# Antibody Fv design against an ABM domain-containing protein from Actinomycetes

Target, an ABM domain-containing protein: MTFAVVSVHSPRAEHRDAVLDSMQRYSGVARSQPGLVWTGVVDDAGGRFVGIAVWENEDAARRAAPALMAEVGDDPFTTWDEHPIDSLRGLLR

Starting Fv, numbered sequentially along each chain: VH: EVKLEESGAELVRPGASVTLSCAASGYTFTDYKMHWVKQPPVGGLEWIGTLDPGKGKTAYNQNFKGRATLTADKSSSTAYMELRSLTSEDSAVYYCTRSQSTRRKKSGSGWMDYWGQGTSVTVSS VL: DIQMTQSPSSLSASLGGKVTITCQSSQDVFELLGWYQHKPGKGPRLLIHYAYVLQPDIPSRFSGSGSGRDYSFSISNLEPEDTATYYCLQRFDESRTFGAGTKLELK

All structures here, and all verdicts on whether a mutation helps, hurts or preserves binding, are computed rather than measured.

## Round 1: heavy-chain T102S and light-chain Y52F

With heavy-chain T102S and light-chain Y52F in place, the target is predicted to be engaged better than by the starting design. In CDR-H3, S102 just reaches target D74, where T102 had no steady contact. In CDR-L2, F52 gives up a hydrogen bond to the backbone of target R62 but packs against both R62 and P66. Light-chain D28 also gains a salt bridge to target R89. This round cannot apportion credit between the mutations, and both carry forward as the running best.

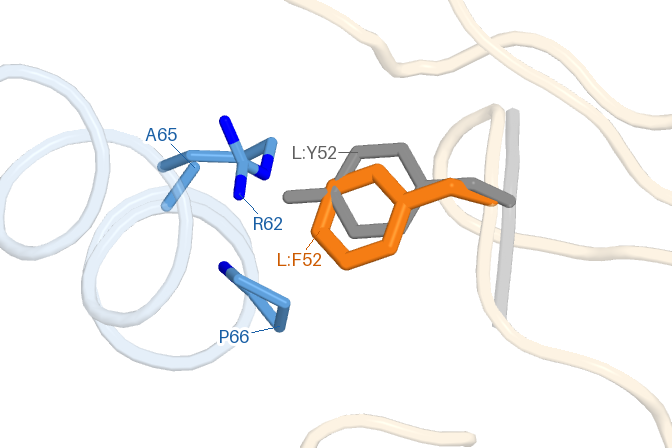
Light-chain Y52F beside target R62, A65 and P66, with the old side chain gray, the new one orange and target residues blue. The close-ups each come from a single predicted structure, whose polar contacts are dashed; a bond that most other predictions lack is treated as absent in the text.

## Round 2: light-chain R91L/D93N

Light-chain R91L/D93N is predicted to be a worse binder than the running best. In CDR-L3, R91 forms a salt bridge with target D74, whereas L91 only grazes G73 and D74. N93 adds hydrogen bonds to the target backbone at G73, F77 and T78 but stops packing against P76 and T78. The lost charge pair is a plausible cause, though the mutations are not separated. Neither is kept.

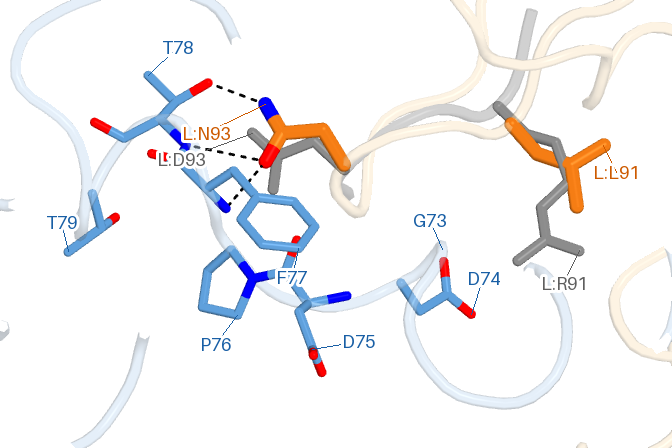
Light-chain R91L/D93N beside the target stretch from G73 to T79.

## Round 3: light-chain D93M

The light-chain D93M variant shows essentially unchanged predicted binding. D93 packs against target P76 and T78 and hydrogen-bonds to T78. M93 instead lies against F77 and T78, with a backbone hydrogen bond to G73. Nonpolar contact apparently can stand in for polar contact here, but without a gain, so D93 stays.

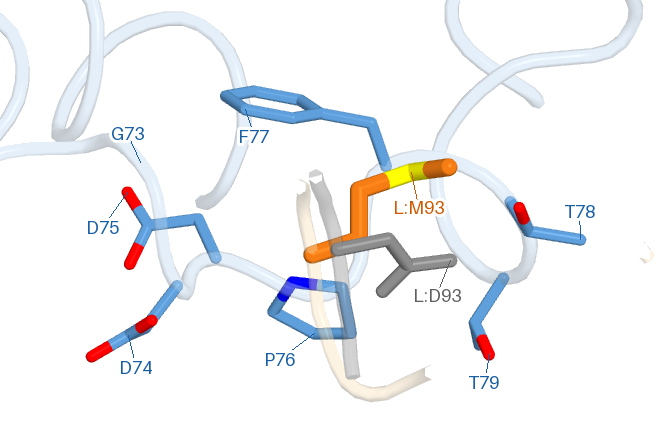
Light-chain D93M beside target G73 through T79.

## Round 4: heavy-chain R104Y

For heavy-chain R104Y, the model gives improved binding to the target. Neither side chain at this CDR-H3 position makes a steady target contact, so contacts do not explain the gain. An indirect effect on loop shape or charge is possible. Y104 joins the running best.

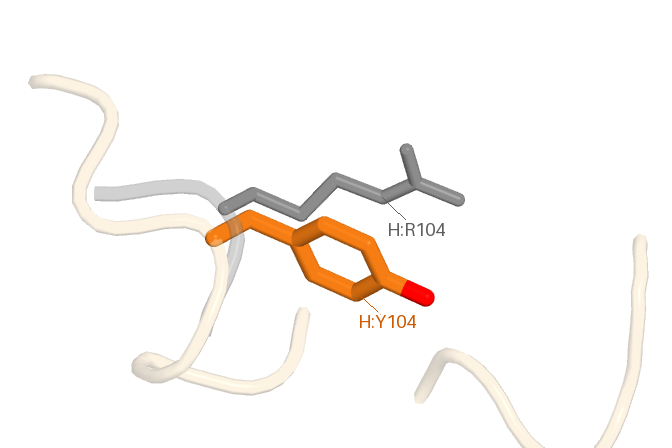
Heavy-chain R104Y, with no target residue close enough to draw.

## Round 5: light-chain D28N

In the light-chain D28N variant, predicted recognition of the target is far poorer. D28, in CDR-L1, hydrogen-bonds to S87 and forms a salt bridge with R89, both strand residues of the target. N28 loses both interactions and merely brushes S87. Because asparagine is nearly the same size as aspartate, the missing charge is the likely cause. D28 stays.

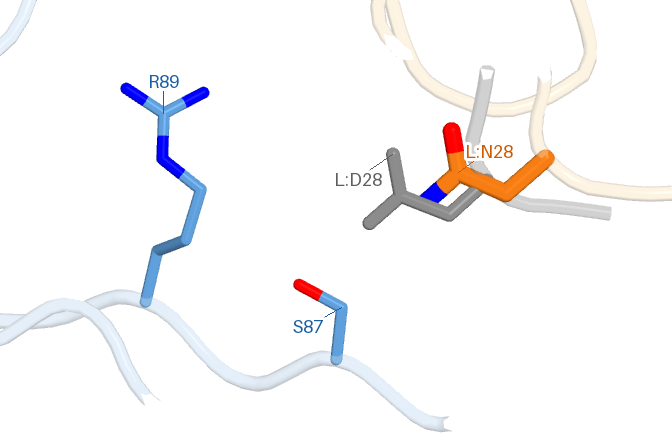
Light-chain D28N beside target S87 and R89.

## Round 6: light-chain Y50W

In silico, the affinity of the light-chain Y50W variant falls far below that of the running best. Y50, in CDR-L2, rests against the target's helical P66 and M69. W50 keeps both and adds A65, while light-chain E31 loses A65 and heavy-chain S102 stops packing against target D74. The larger ring may be displacing its neighbours. Y50 is retained.

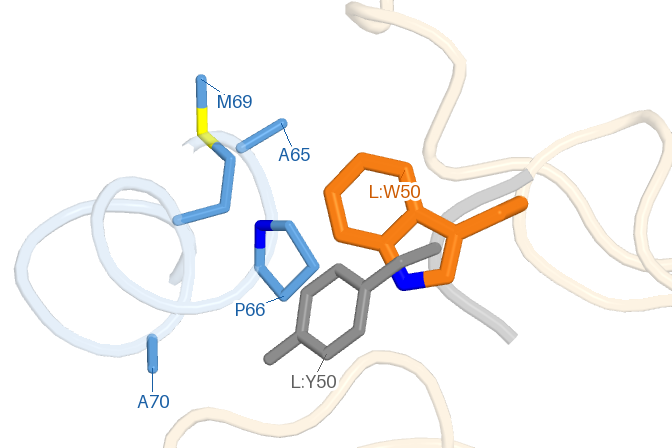
Light-chain Y50W beside target A65, P66, M69 and A70.

## Round 7: heavy-chain S102T

With heavy-chain S102T in place, the model has the target engaged less well than by the running best. In this background, both serine and threonine hydrogen-bond to target D74 and pack against it, so the contacts leave the decline unexplained. This reversion does suggest that serine contributed to the gain in round 1. S102 stays.

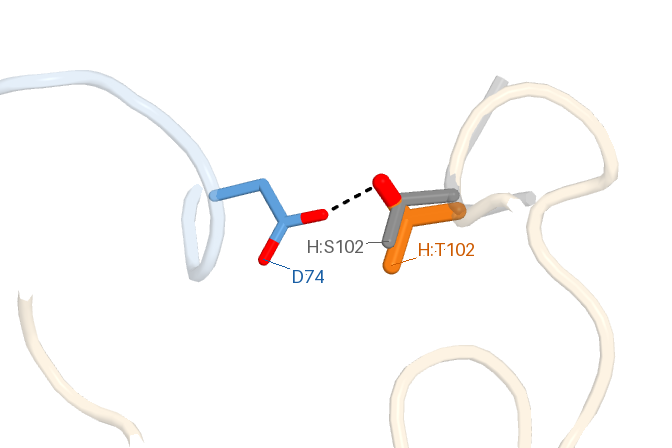
Heavy-chain S102T beside target D74.

## Round 8: heavy-chain K105R

Heavy-chain K105R is expected to make a worse binder. K105, in CDR-H3, packs against target E71 and forms a salt bridge with it, while lying near the positively charged R25. R105 keeps all of this and adds a hydrogen bond to the E71 backbone, though light-chain E31 loses contact with target A65. The broader guanidinium may fit less comfortably beside R25, but the contacts offer no clear explanation. K105 remains.

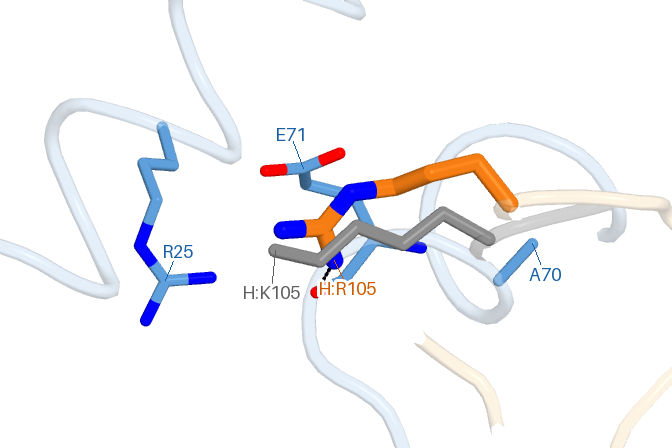
Heavy-chain K105R beside target R25, A70 and E71.

## Round 9: light-chain D28Y

The light-chain D28Y variant shows much poorer predicted binding. Y28 packs against target S87 and hydrogen-bonds to its backbone, but the salt bridge to R89 is gone. As with asparagine, a neutral side chain seems unable to replace the carboxylate, even when it stays in touch with the strand. The mutation is dropped.

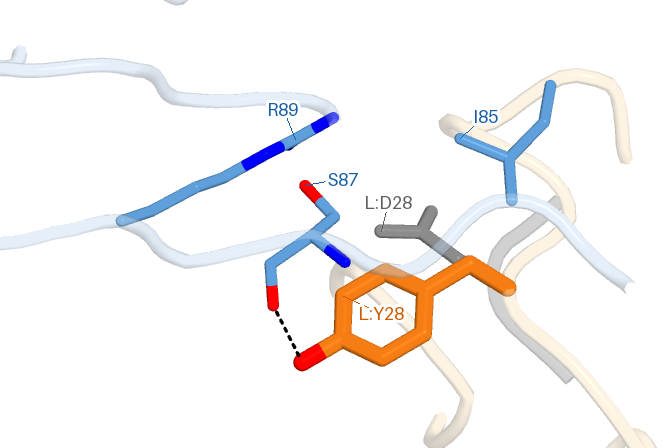
Light-chain D28Y beside target I85, S87 and R89.

## Round 10: heavy-chain S102D

The model reports severely impaired binding for heavy-chain S102D. D102 still sits against target D74, but serine's hydrogen bond gives way to two negative charges side by side. Their repulsion probably accounts for the loss, and S102 is kept.

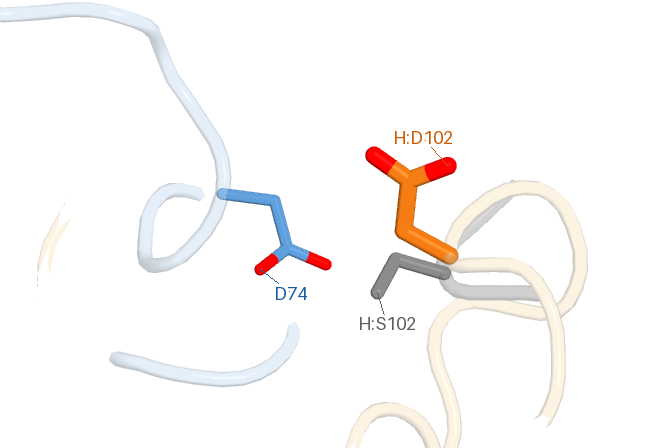
Heavy-chain S102D beside target D74.

## Round 11: light-chain R91Q

In the light-chain R91Q variant, recognition is computed to be far poorer. Q91 loses the salt bridge to target D74 and only skims G73 and D74. Heavy-chain K33 picks up a salt bridge to D74, evidently without compensating. Together with round 2, this suggests that position 91 needs its positive charge. R91 stays.

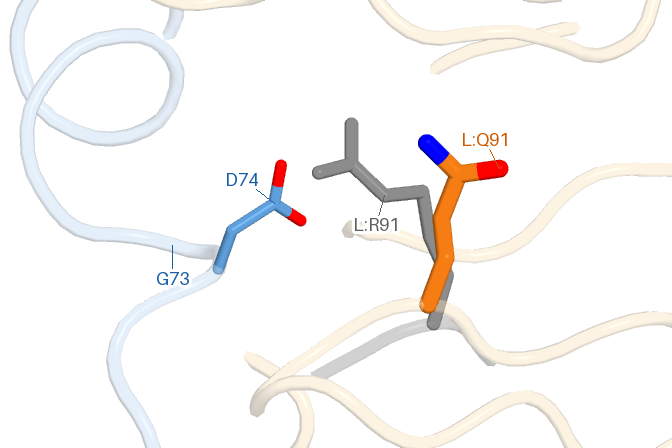
Light-chain R91Q beside target G73 and D74.

## Round 12: light-chain F52D/R91Q

The computed affinity of light-chain F52D/R91Q drops sharply relative to the running best, and the Fv adopts a different pose. D52 trades packing against target R62 and P66 for a salt bridge with R62. Q91 has no bridge to D74 and only brushes M69. R91Q is already damaging alone, so the effect of F52D is unclear, beyond its failure to rescue the design. Both are discarded.

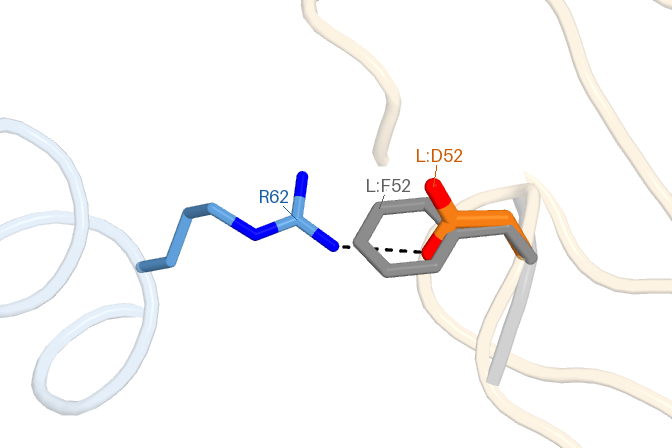
Light-chain F52D beside target R62, with the old binder laid onto the new pose.

## Round 13: light-chain D28V

With light-chain D28V in place, predicted engagement is far worse than for the running best. V28 packs against target S87 but can neither donate nor accept a side-chain hydrogen bond, and it cannot pair with R89. Amide, aromatic and aliphatic replacements all fare badly, pointing to the charge they all lack. D28 stays.

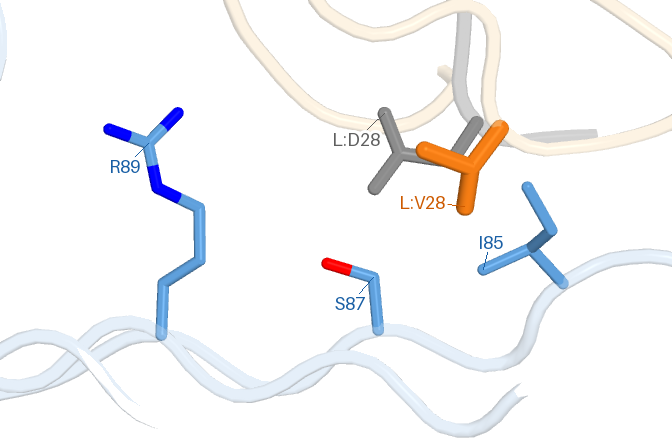
Light-chain D28V beside target I85, S87 and R89.

## Round 14: light-chain E31Y

Light-chain E31Y is predicted to be a better binder. E31, in CDR-L1, touches target A65 and forms a salt bridge with R89. Y31 gives up that bridge and packs against both R62 and A65, while light-chain D28 gains packing against target S87. With D28 still paired to R89, a second acid is plausibly worth less than a ring against the helix. Y31 joins the running best.

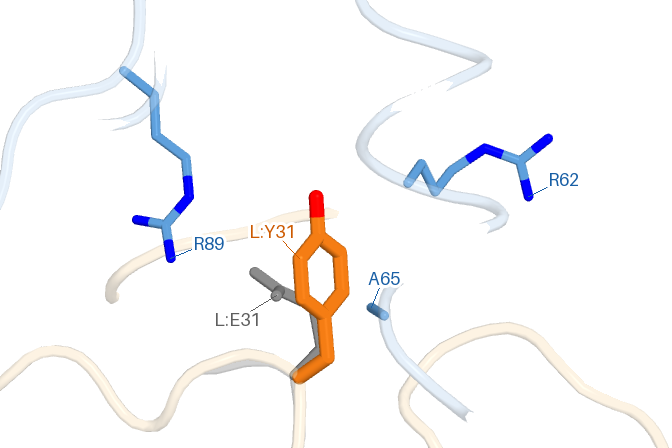
Light-chain E31Y beside target R62, A65 and R89.

## Round 15: light-chain L32W

The light-chain L32W variant shows far poorer binding in the model. L32, in CDR-L1, packs against target M69 and G73, and W32 reaches only those same residues. The contacts do not account for so large a loss, though the indole may be too bulky for a space that leucine fills. L32 is retained.

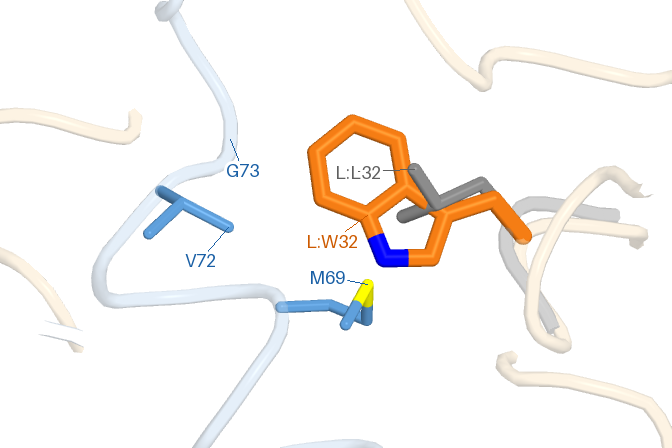
Light-chain L32W beside target M69, V72 and G73.

## Round 16: heavy-chain S102R

For heavy-chain S102R, the model gives essentially unaltered binding. R102 packs against target D74 but loses serine's hydrogen bond and forms no salt bridge. Neither that hydrogen bond nor small size therefore seems essential, although a generally favorable charge could be offsetting their loss. S102 stays.

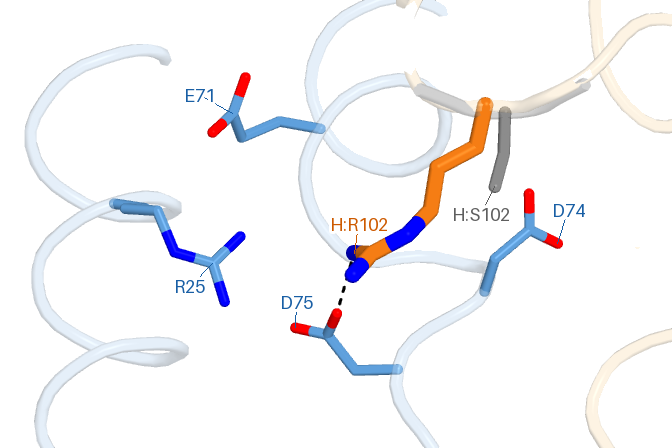
Heavy-chain S102R beside target R25, E71, D74 and D75.

## The overall best design

The best design is the one from round 14, carrying heavy-chain T102S/R104Y and light-chain E31Y/Y52F. It is predicted to bind far better than the starting Fv, and its interface is modelled with confidence.

Final sequence: VH: EVKLEESGAELVRPGASVTLSCAASGYTFTDYKMHWVKQPPVGGLEWIGTLDPGKGKTAYNQNFKGRATLTADKSSSTAYMELRSLTSEDSAVYYCTRSQSSRYKKSGSGWMDYWGQGTSVTVSS VL: DIQMTQSPSSLSASLGGKVTITCQSSQDVFYLLGWYQHKPGKGPRLLIHYAFVLQPDIPSRFSGSGSGRDYSFSISNLEPEDTATYYCLQRFDESRTFGAGTKLELK

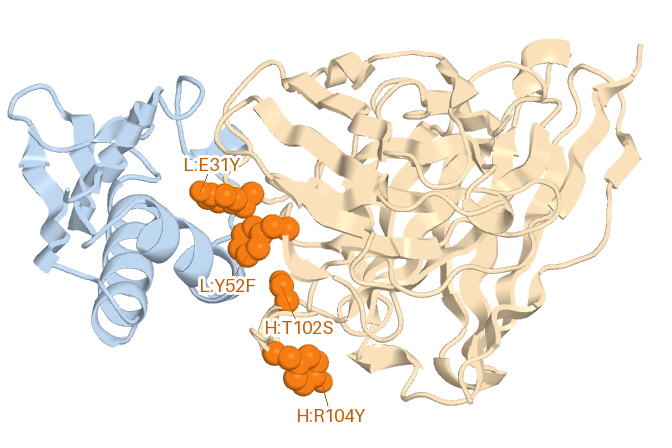
The final complex, with the target pale blue, the binder pale orange and side chains that differ from the start as orange spheres.

## What this target wants from a binder

The predictions favor two charge pairs above all: light-chain D28 with target R89, and light-chain R91 with target D74. Every variant that neutralizes either light-chain position fares worse. Near D74, heavy-chain 102 does well with serine, tolerates arginine and does less well with threonine, while aspartate should be avoided. Facing target E71, heavy-chain 105 prefers lysine to arginine.

Along the target surface from R62 to G73, the predictions favor aromatic and nonpolar packing from light-chain Y31, L32, Y50 and F52, although F52 is never tested alone. Tryptophan should be avoided at 32 and 50. Light-chain 93 accepts aspartate or methionine against target T78. Light-chain Q27, F30 and F92 cover target F77, P84, I85 and S87, but alternatives there are untested. Heavy-chain 104 favors tyrosine over arginine despite making no steady contact. Throughout, an added contact alone is a poor guide to predicted binding, especially when it costs one of the two key charge pairs.